The target was UDP-N-acetylenolpyruvoylglucosamine reductase (FAD-binding PCMH-type domain) from Methylorubrum extorquens.

Target sequence: RVGGPAQVLFSPADEADLSAFLAALDPSVPVTVIGLGSNLIVRDGGIPGVTIRLGGKAFGSVEIDGETIRSGTAVPDMRLAKAAAEASLDGLAFFRGIPGSVGGALRMNAGAHGGETTDVLVEVRGIDRKGEVHRFTHAEMGFRYRHSSAPDDVIFTGATFRGRPGDREAIEAEMERVTAAREAAQPI

Starting nanobody, numbered sequentially along the chain: QVQLVESGGGLVQAGGSLRLSCAASGRTSDITDMGWFRQAPGKEREFVAAIILIKGRTYYADSVKGRFTISRDNAKNTVYLQMNSLKPEDTAVYYCAAEDSSAYDSDGGNEMNYWGQGTQVTVSS

The two are predicted to dock like this:
């Protein structure tokens, strides 16, 4: 028989729901986090432990207020880039070149086309295995080359970015260059 | 396709200096990052330094910070590693590496796309 403890798929409604779930969960149970639009891996016996699917408004949306962009960590990097460009906020087009989601980009200080996550990040929000909320300032993230120092057992739930107001046409042109470069390098 | 050629390695006494060079050729227009890694015998390859070419931001491993300086020559597609105050523990094969936007691997995250053949640096006591 494949697998360990009971296989559970949990889709938290919001951070409070996630926090309460983690506080009640035995810390020895393995947790796998997947994002919005992820396909479940279907195997004989399923995924060991608990799979947490981050999605919906709480984890999969982008809110823009002036220069400030608040994103759930399940948001795909290219959606973050698109939302910033549509709001005429410069500096985030490079996310179009990064596969995966905001949560992964935060872990890796992900970069493309000379841009890096550290360039635009203000703070990160996450929940630990005891269900406690943590906020990490830019400095506390400890960004290094393709690395961050935030604890591995914290589930990132949201991030705040700051863009630079700019010319929408120029920002959209940069988005097109990033898109063209990615497609040319990854032929079908 | 990018080719990286290292030069400048050799034997030097502790406390001495060396300057490594890495020349990039081929399809270099998409290279965004270049850097240096090293591998001592029996050890895993480790990060030394990197530079984000368009903006000049540099990163260093803690073990070399303050002693090594990465820099670039924009006109020649070349990066340098100035290594000062060398110690015997700096002895390793030093590899130049480069990354472009086209080969980002979301699963691996941190792997450089292109690697040189390496140049030996030996620091004697």
């Amino acid at each position: 028989r494949v697998g360990g403890p009971a296989q559970v798929l949990f889709s938290p409604a919001d951070e409070a729901d996630l926090s309460a779930f983690l506080a009640a969960l035995d810390p020895s149970v393995p947790v796998t986090v997947i994002g919005l639009g992820s396909n479940l891996i279907v195997r004989d016996g399923g995924i060991p432990g608990v799979t947490i699917r981050l999605g919906g408004k709480a984890f999969g949306s982008v809110e823009i207020d002036g220069e400030t962009i608040r994103s759930g960590t399940a948001v795909p990097d290219m959606r973050l880039a698109k939302a910033a460009a549509e709001a005429s906020l410069d500096g985030l087009a490079f996310f179009r070149g990064i596969p995966g989601s905001v949560g992964g980009a935060l872990r890796m200080n992900a970069g493309a086309h000379g841009g890096e996550t550290t360039d635009v990040l203000v703070e990160v929000r996450g929940i630990d295995r005891k269900g406690e909320v943590h906020r990490f300032t830019h400095a506390e993230m400890g960004f290094r080359y393709r690395h961050s120092s935030a604890p591995d057992d914290v589930i990132f739930t949201g991030a705040t970015f700051r863009g630079r107001p700019g010319d929408r046409e120029a920002i959209e042109a940069e988005m097109e260059r990033v898109t063209a470069a990615r497609e040319a390098a990854q032929p079908i | 396709q990018v080719q990286l050629v290292e030069s400048g390695g050799g034997l030097v006494q502790a406390g001495g200096s060396l300057r490594l060079s890495c020349a990039a050729s081929g399809r270099t227009s998409d290279i965004t990052d270049m850097g240096w890694f090293r591998q001592a015998p029996g050890k895993e390859r480790e990060f030394v330094a990197a530079i984000i070419l368009i903006k000049g931001r540099t990163y260093y491993a803690d073990s070399v910070k303050g002693r090594f300086t990465i820099s670039r020559d924009n006109a020649k597609n070349t990066v340098y590693l100035q290594m000062n105050s060398l110690k015997p523990e700096d002895t390793a094969v030093y590899y130049c590496a480069a990354e472009d936007s086209s080969a980002y691997d979301s699963d691996g995250g941190n792997e450089m796309n292109y690697w040189g053949q390496g140049t030996q640096v030996t620091v004697s006591s």

None of these binders was made or assayed, and every structure and binding effect is a prediction.

Round 1 changed the binder's arginine 57 to asparagine, in CDR2, and predicted binding was weaker. Arg57 had formed salt bridges with the target's Glu116 and Asp119, which the short, neutral asparagine only grazed. The binder's Tyr59 also lost its hydrogen bond to target Asn109. This acidic patch appeared to want a long, positively charged partner.

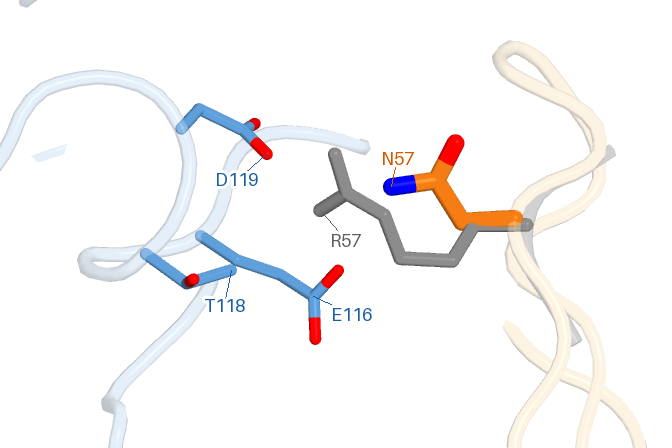
Arginine 57 to asparagine near target Glu116 and Asp119, with the old side chain gray, the new one orange and target residues blue. These views use one predicted model apiece and draw its polar contacts as dashes; the description keeps to bonds found in a majority of the models.

Round 2 combined arginine 57 to asparagine with serine 106 to tyrosine, in CDR3. This variant was predicted to bind more weakly than the incumbent. Whereas Ser106 had only brushed target Pro99, the tyrosine packed against target Ile98, Pro99, Gly100 and Gly104 and hydrogen-bonded to the nearby backbone. These additions apparently could not offset the lost salt bridges of Arg57.

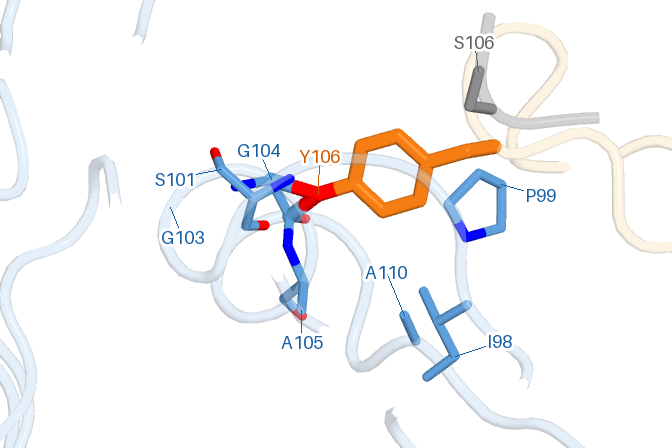
Serine 106 to tyrosine beside target Ile98, Pro99, Gly104 and Ala105.

Round 3 changed tyrosine 59 to lysine, tyrosine 104 to leucine and serine 106 to phenylalanine, and predicted binding was far weaker. The variant could not be placed reliably on the target. The two CDR3 residues had been peripheral, but Tyr59 in CDR2 had hydrogen-bonded to target Asn109 and Glu116 and packed against Glu116, Arg144 and Tyr145. Its loss was the likeliest cause, though not an isolated one.

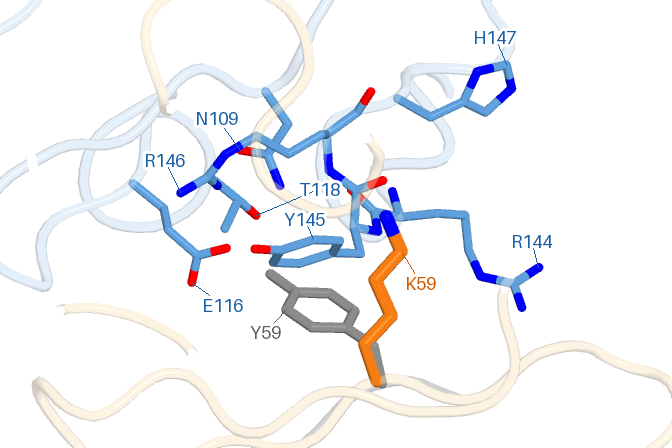
Tyrosine 59 to lysine, laid onto the earlier pose, near target Asn109, Glu116, Arg144 and Tyr145.

Round 4 introduced threonine 32 to serine in CDR1, isoleucine 54 to lysine in CDR2 and serine 102 to alanine in CDR3. The set was computed to be favorable and became the incumbent. In a shifted pose, Ser32 kept the contact with target His113, while Lys54 packed on target Gly114 despite the like charge of Arg177 nearby. Previously marginal, position 102 now lay against target Ile98, Gly111 and Ala112, with a backbone-to-backbone hydrogen bond to Gly111. The binder's Tyr104 also gained packing. A closer fit may explain the gain, but no single mutation could be credited.

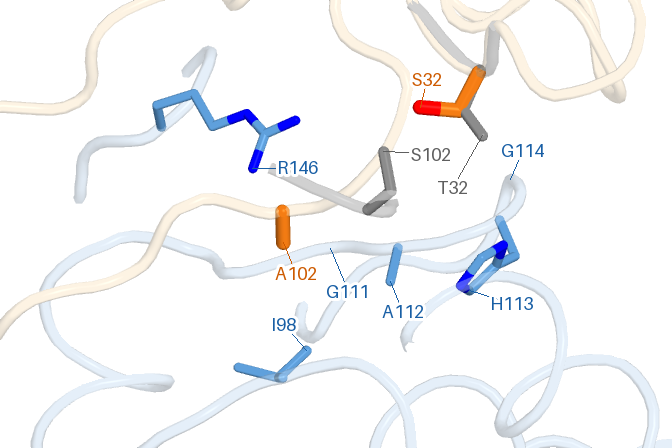
Serine 102 to alanine and threonine 32 to serine, with the old binder laid onto the new pose, near target Ile98, Gly111 and His113.

Round 5 tried aspartate 33 to glutamate, tyrosine 59 to methionine and alanine 102 to proline, which together were predicted to be strongly deleterious. No dependable pose emerged. Asp33 in CDR1 had hydrogen-bonded to and packed on target Tyr145 while pairing with Arg146, a geometry that a longer acid might spoil. Methionine lacked the ring and hydroxyl of Tyr59, and proline lacked a backbone hydrogen-bond donor. Any of these could have contributed.

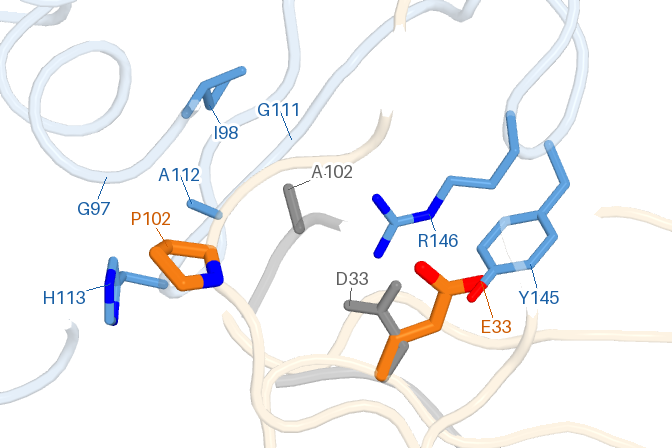
Alanine 102 to proline and aspartate 33 to glutamate, laid onto the earlier pose, near target Gly111, Tyr145 and Arg146.

Round 6 changed only tyrosine 59 to threonine, and the binder was predicted to bind much more weakly. Threonine still touched target Tyr145 but lost the hydrogen bonds to Asn109 and Glu116 and the packing on Glu116 and Arg144. The pose moved, and the binder's Arg57 parted from target Asp119, although its Glu99 gained a salt bridge with target Arg146. A hydroxyl alone evidently did not suffice without the ring's reach and surface.

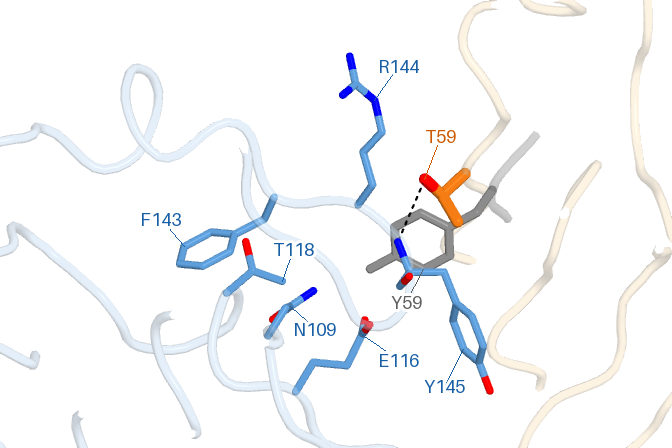
Tyrosine 59 to threonine among target Asn109, Glu116, Arg144 and Tyr145.

In round 7, tyrosine 104 to glutamine was predicted to be beneficial and was carried forward. The tyrosine had packed on target Ile98, Gly104, Met108 and Ala110, whereas the glutamine only made a hydrogen bond from its backbone to target Arg182. As the pose shifted, the binder's Glu99 paired with target Arg146, and its Ser101 packed on target Ala112 and hydrogen-bonded to the His113 backbone. The benefit probably came from this resettling of CDR3 more than from the new side chain's own contacts.

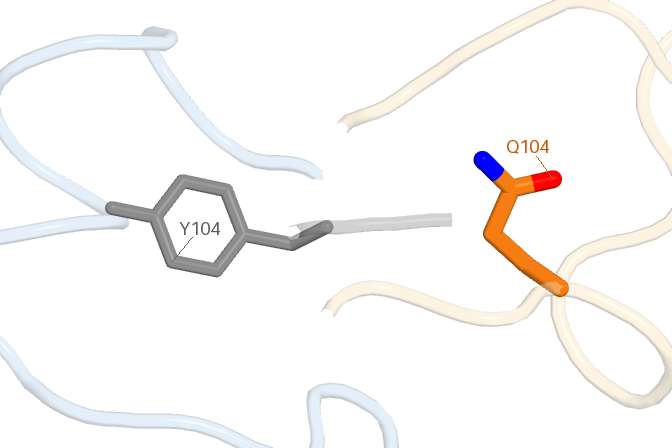
Tyrosine 104 to glutamine, with the old binder laid onto the new pose and no target residue close enough to be drawn.

Round 8 paired aspartate 33 to glycine with lysine 54 to leucine, and predicted binding became much weaker. Leucine packed on target Gly114 as lysine had, but glycine retained none of the interactions with target Tyr145 and Arg146. The binder's Lys55 also lost its hydrogen bond to the Gly114 backbone. Removal of the aspartate seemed the more likely culprit.

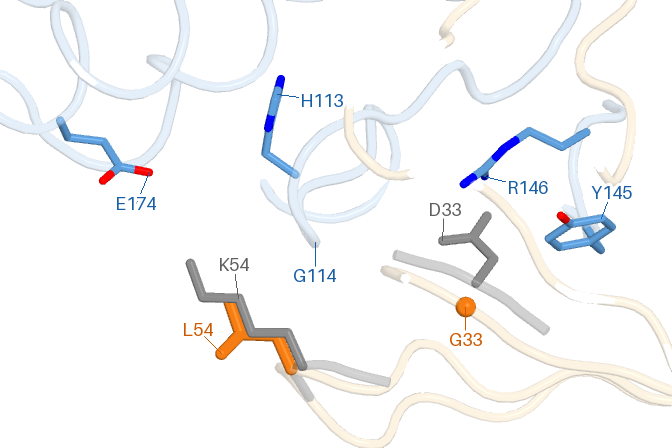
Lysine 54 to leucine and aspartate 33 to glycine near target Gly114, Tyr145 and Arg146.

Serine 106 to aspartate, in round 9, was predicted to be neutral, so the incumbent stayed. The aspartate exchanged packing on target Pro99 for a salt bridge with target Arg182, while the binder's Gln104 lost its backbone hydrogen bond to that same arginine. Gain and loss may simply have cancelled.

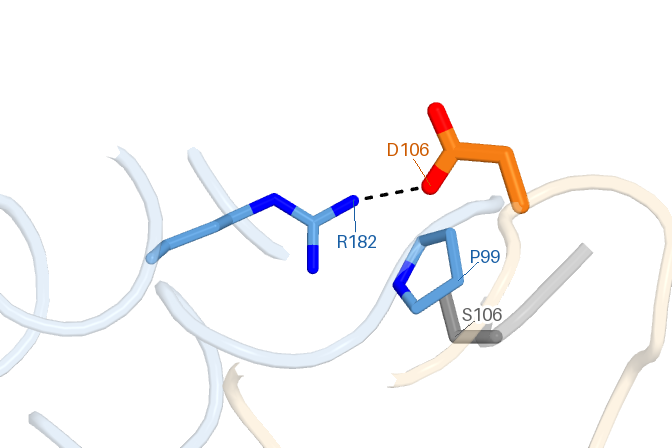
Serine 106 to aspartate, with the old binder laid onto the new pose, near target Pro99 and Arg182.

Round 10 made arginine 57 to threonine and serine 101 to aspartate, a pair computed to be unfavorable. Threonine had no lasting contact with the target, forfeiting the salt bridges to Glu116 and Asp119, and the binder's Tyr59 again lost its bond to target Asn109. Asp101 stayed against target His113, bonding through its own backbone, but lost the serine's packing on Ala112 and hydrogen bond to the His113 backbone. Both mutations plausibly carried a cost.

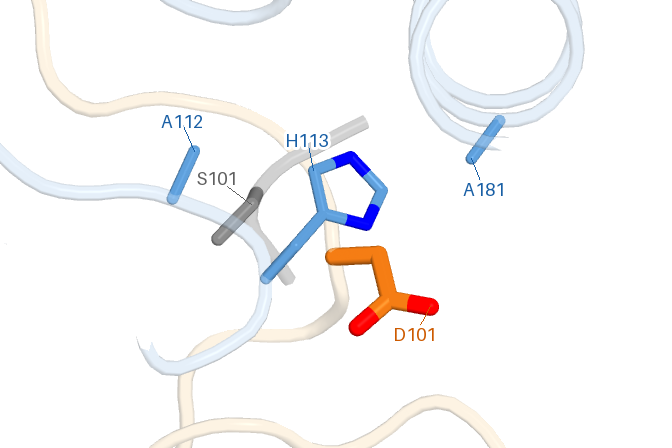
Serine 101 to aspartate beside target Ala112 and His113.

Round 11 joined serine 101 to aspartate with serine 106 to aspartate, and this binder was predicted to bind more weakly. Asp101 gave up the same contacts as before, and Asp106 now found no steady partner. The binder's Gln104 bonded to the target's Gly111 backbone instead of Arg182. Since Asp106 alone had been neutral, suspicion fell on position 101, where a small, uncharged residue seemed to fit better.

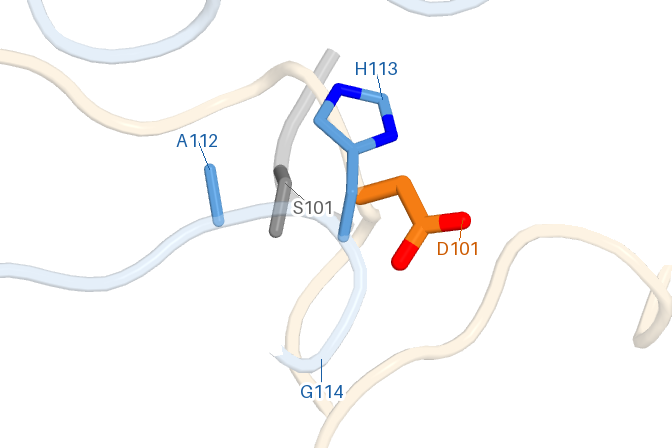
Serine 101 to aspartate near target Ala112, His113 and Gly114.

In round 12, alanine 103 to phenylalanine and methionine 112 to glutamate, both in CDR3, were computed to be highly unfavorable. Ala103 had skimmed target Ala185 and Gln186, and the bulky ring found no stable contact. Glu112 replaced methionine's packing on target Tyr145 with a hydrogen bond, and the binder's Ile52 lost its packing there too. Stripping nonpolar cover from Tyr145 may have been costly, although the phenylalanine could also have been responsible.

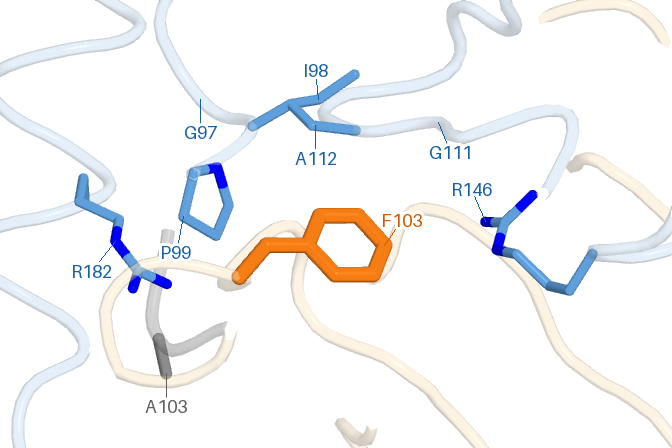
Alanine 103 to phenylalanine, with the old binder laid onto the new pose, near target Ile98, Pro99 and Arg182.

Round 13 brought serine 32 to glycine, serine 101 to arginine and serine 106 to arginine. Predicted binding was far weaker. Gly32 lost touch with target His113, Arg101 stayed on His113 but left Ala112, and Arg106 scarcely met target Pro99. The unchanged Asp33 of the binder also lost its hydrogen bond and packing with target Tyr145, suggesting that the disturbance had spread to a central contact.

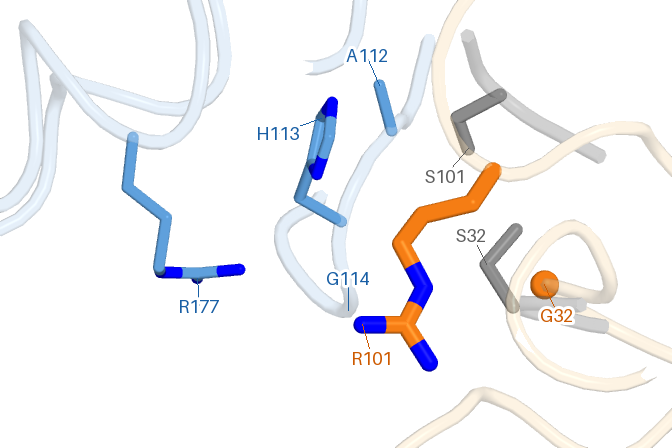
Serine 101 to arginine and serine 32 to glycine near target Ala112, His113 and Arg177.

Round 14 changed arginine 27 to tyrosine, aspartate 33 to tryptophan and tyrosine 59 to valine, with an effect predicted to be severely deleterious. The complex had no trustworthy pose. Arg27 in CDR1 had only grazed target Ala184 and Ala185, so the likelier explanation was the simultaneous loss of Asp33 and Tyr59, both partners of target Tyr145.

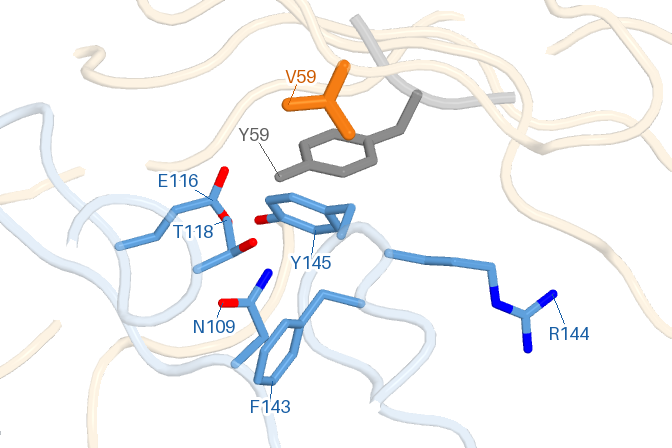
Tyrosine 59 to valine near target Asn109, Glu116, Arg144 and Tyr145.

Round 15 combined alanine 103 to leucine with glutamine 104 to arginine. The variant was predicted to bind more tightly and became the incumbent. Leucine packed on target Ala185, which alanine had hardly reached. Arg104 kept the backbone hydrogen bond to target Arg182, packed on Pro99 and hydrogen-bonded to the Gly111 backbone, despite lying near the like-charged Arg146. The binder's Asp107 gained packing on target Gly104 as its Ser106 left Pro99. The longer side chains probably extended CDR3's contact, though their separate shares were unknown.

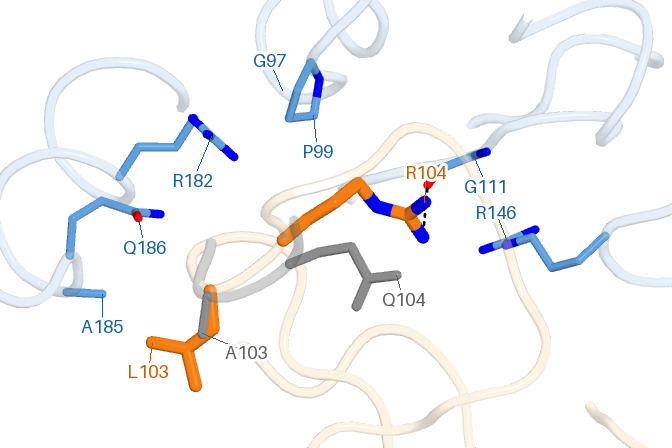
Glutamine 104 to arginine and alanine 103 to leucine near target Pro99, Gly111, Arg182 and Ala185.

This was the best design overall, with a confidently modelled interface and far stronger predicted binding than the start. It carried threonine 32 to serine, isoleucine 54 to lysine, serine 102 to alanine, alanine 103 to leucine and tyrosine 104 to arginine.

Final sequence: QVQLVESGGGLVQAGGSLRLSCAASGRTSDISDMGWFRQAPGKEREFVAAIILKKGRTYYADSVKGRFTISRDNAKNTVYLQMNSLKPEDTAVYYCAAEDSALRDSDGGNEMNYWGQGTQVTVSS

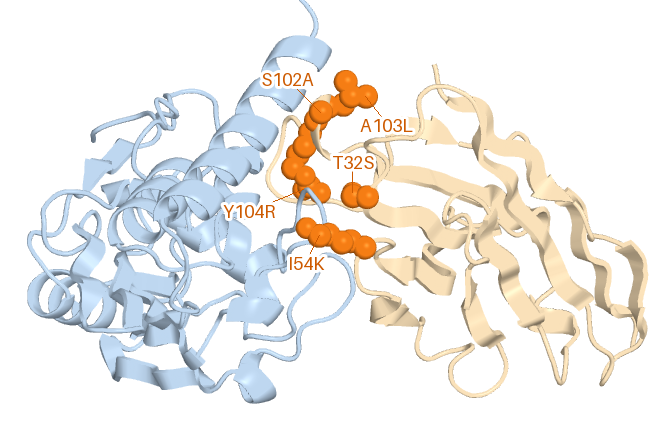
The whole final complex, with the target pale blue, the binder pale orange and side chains that differ from the start as orange spheres.

The predictions favored a binder that enclosed target Tyr145 with nonpolar residues (Phe47, Ala50, Ile52 and Met112), an aromatic hydrogen-bonding residue at position 59 and a short acid at 33. They favored matched charges on either side: the binder's Lys55 and Arg57 against target Glu116 and Asp119, and its Asp33 and Glu99 against target Arg146.

In CDR3, they favored a small, neutral residue at 101 against target Ala112 and His113, and a long, polar one at 104 reaching target Pro99 and the Gly111 backbone. Alanine at 102 and leucine at 103 suited the target's helix at Ala181 and Ala185, though neither was tested alone.

The predictions argued against replacing the binder's Tyr59 or shortening and neutralizing its Arg57. On evidence from combined mutations only, they also disfavored replacing Asp33, placing a charge at 101 or 112, or putting an aromatic ring at 103. Added contacts at position 106 never came with stronger predicted binding.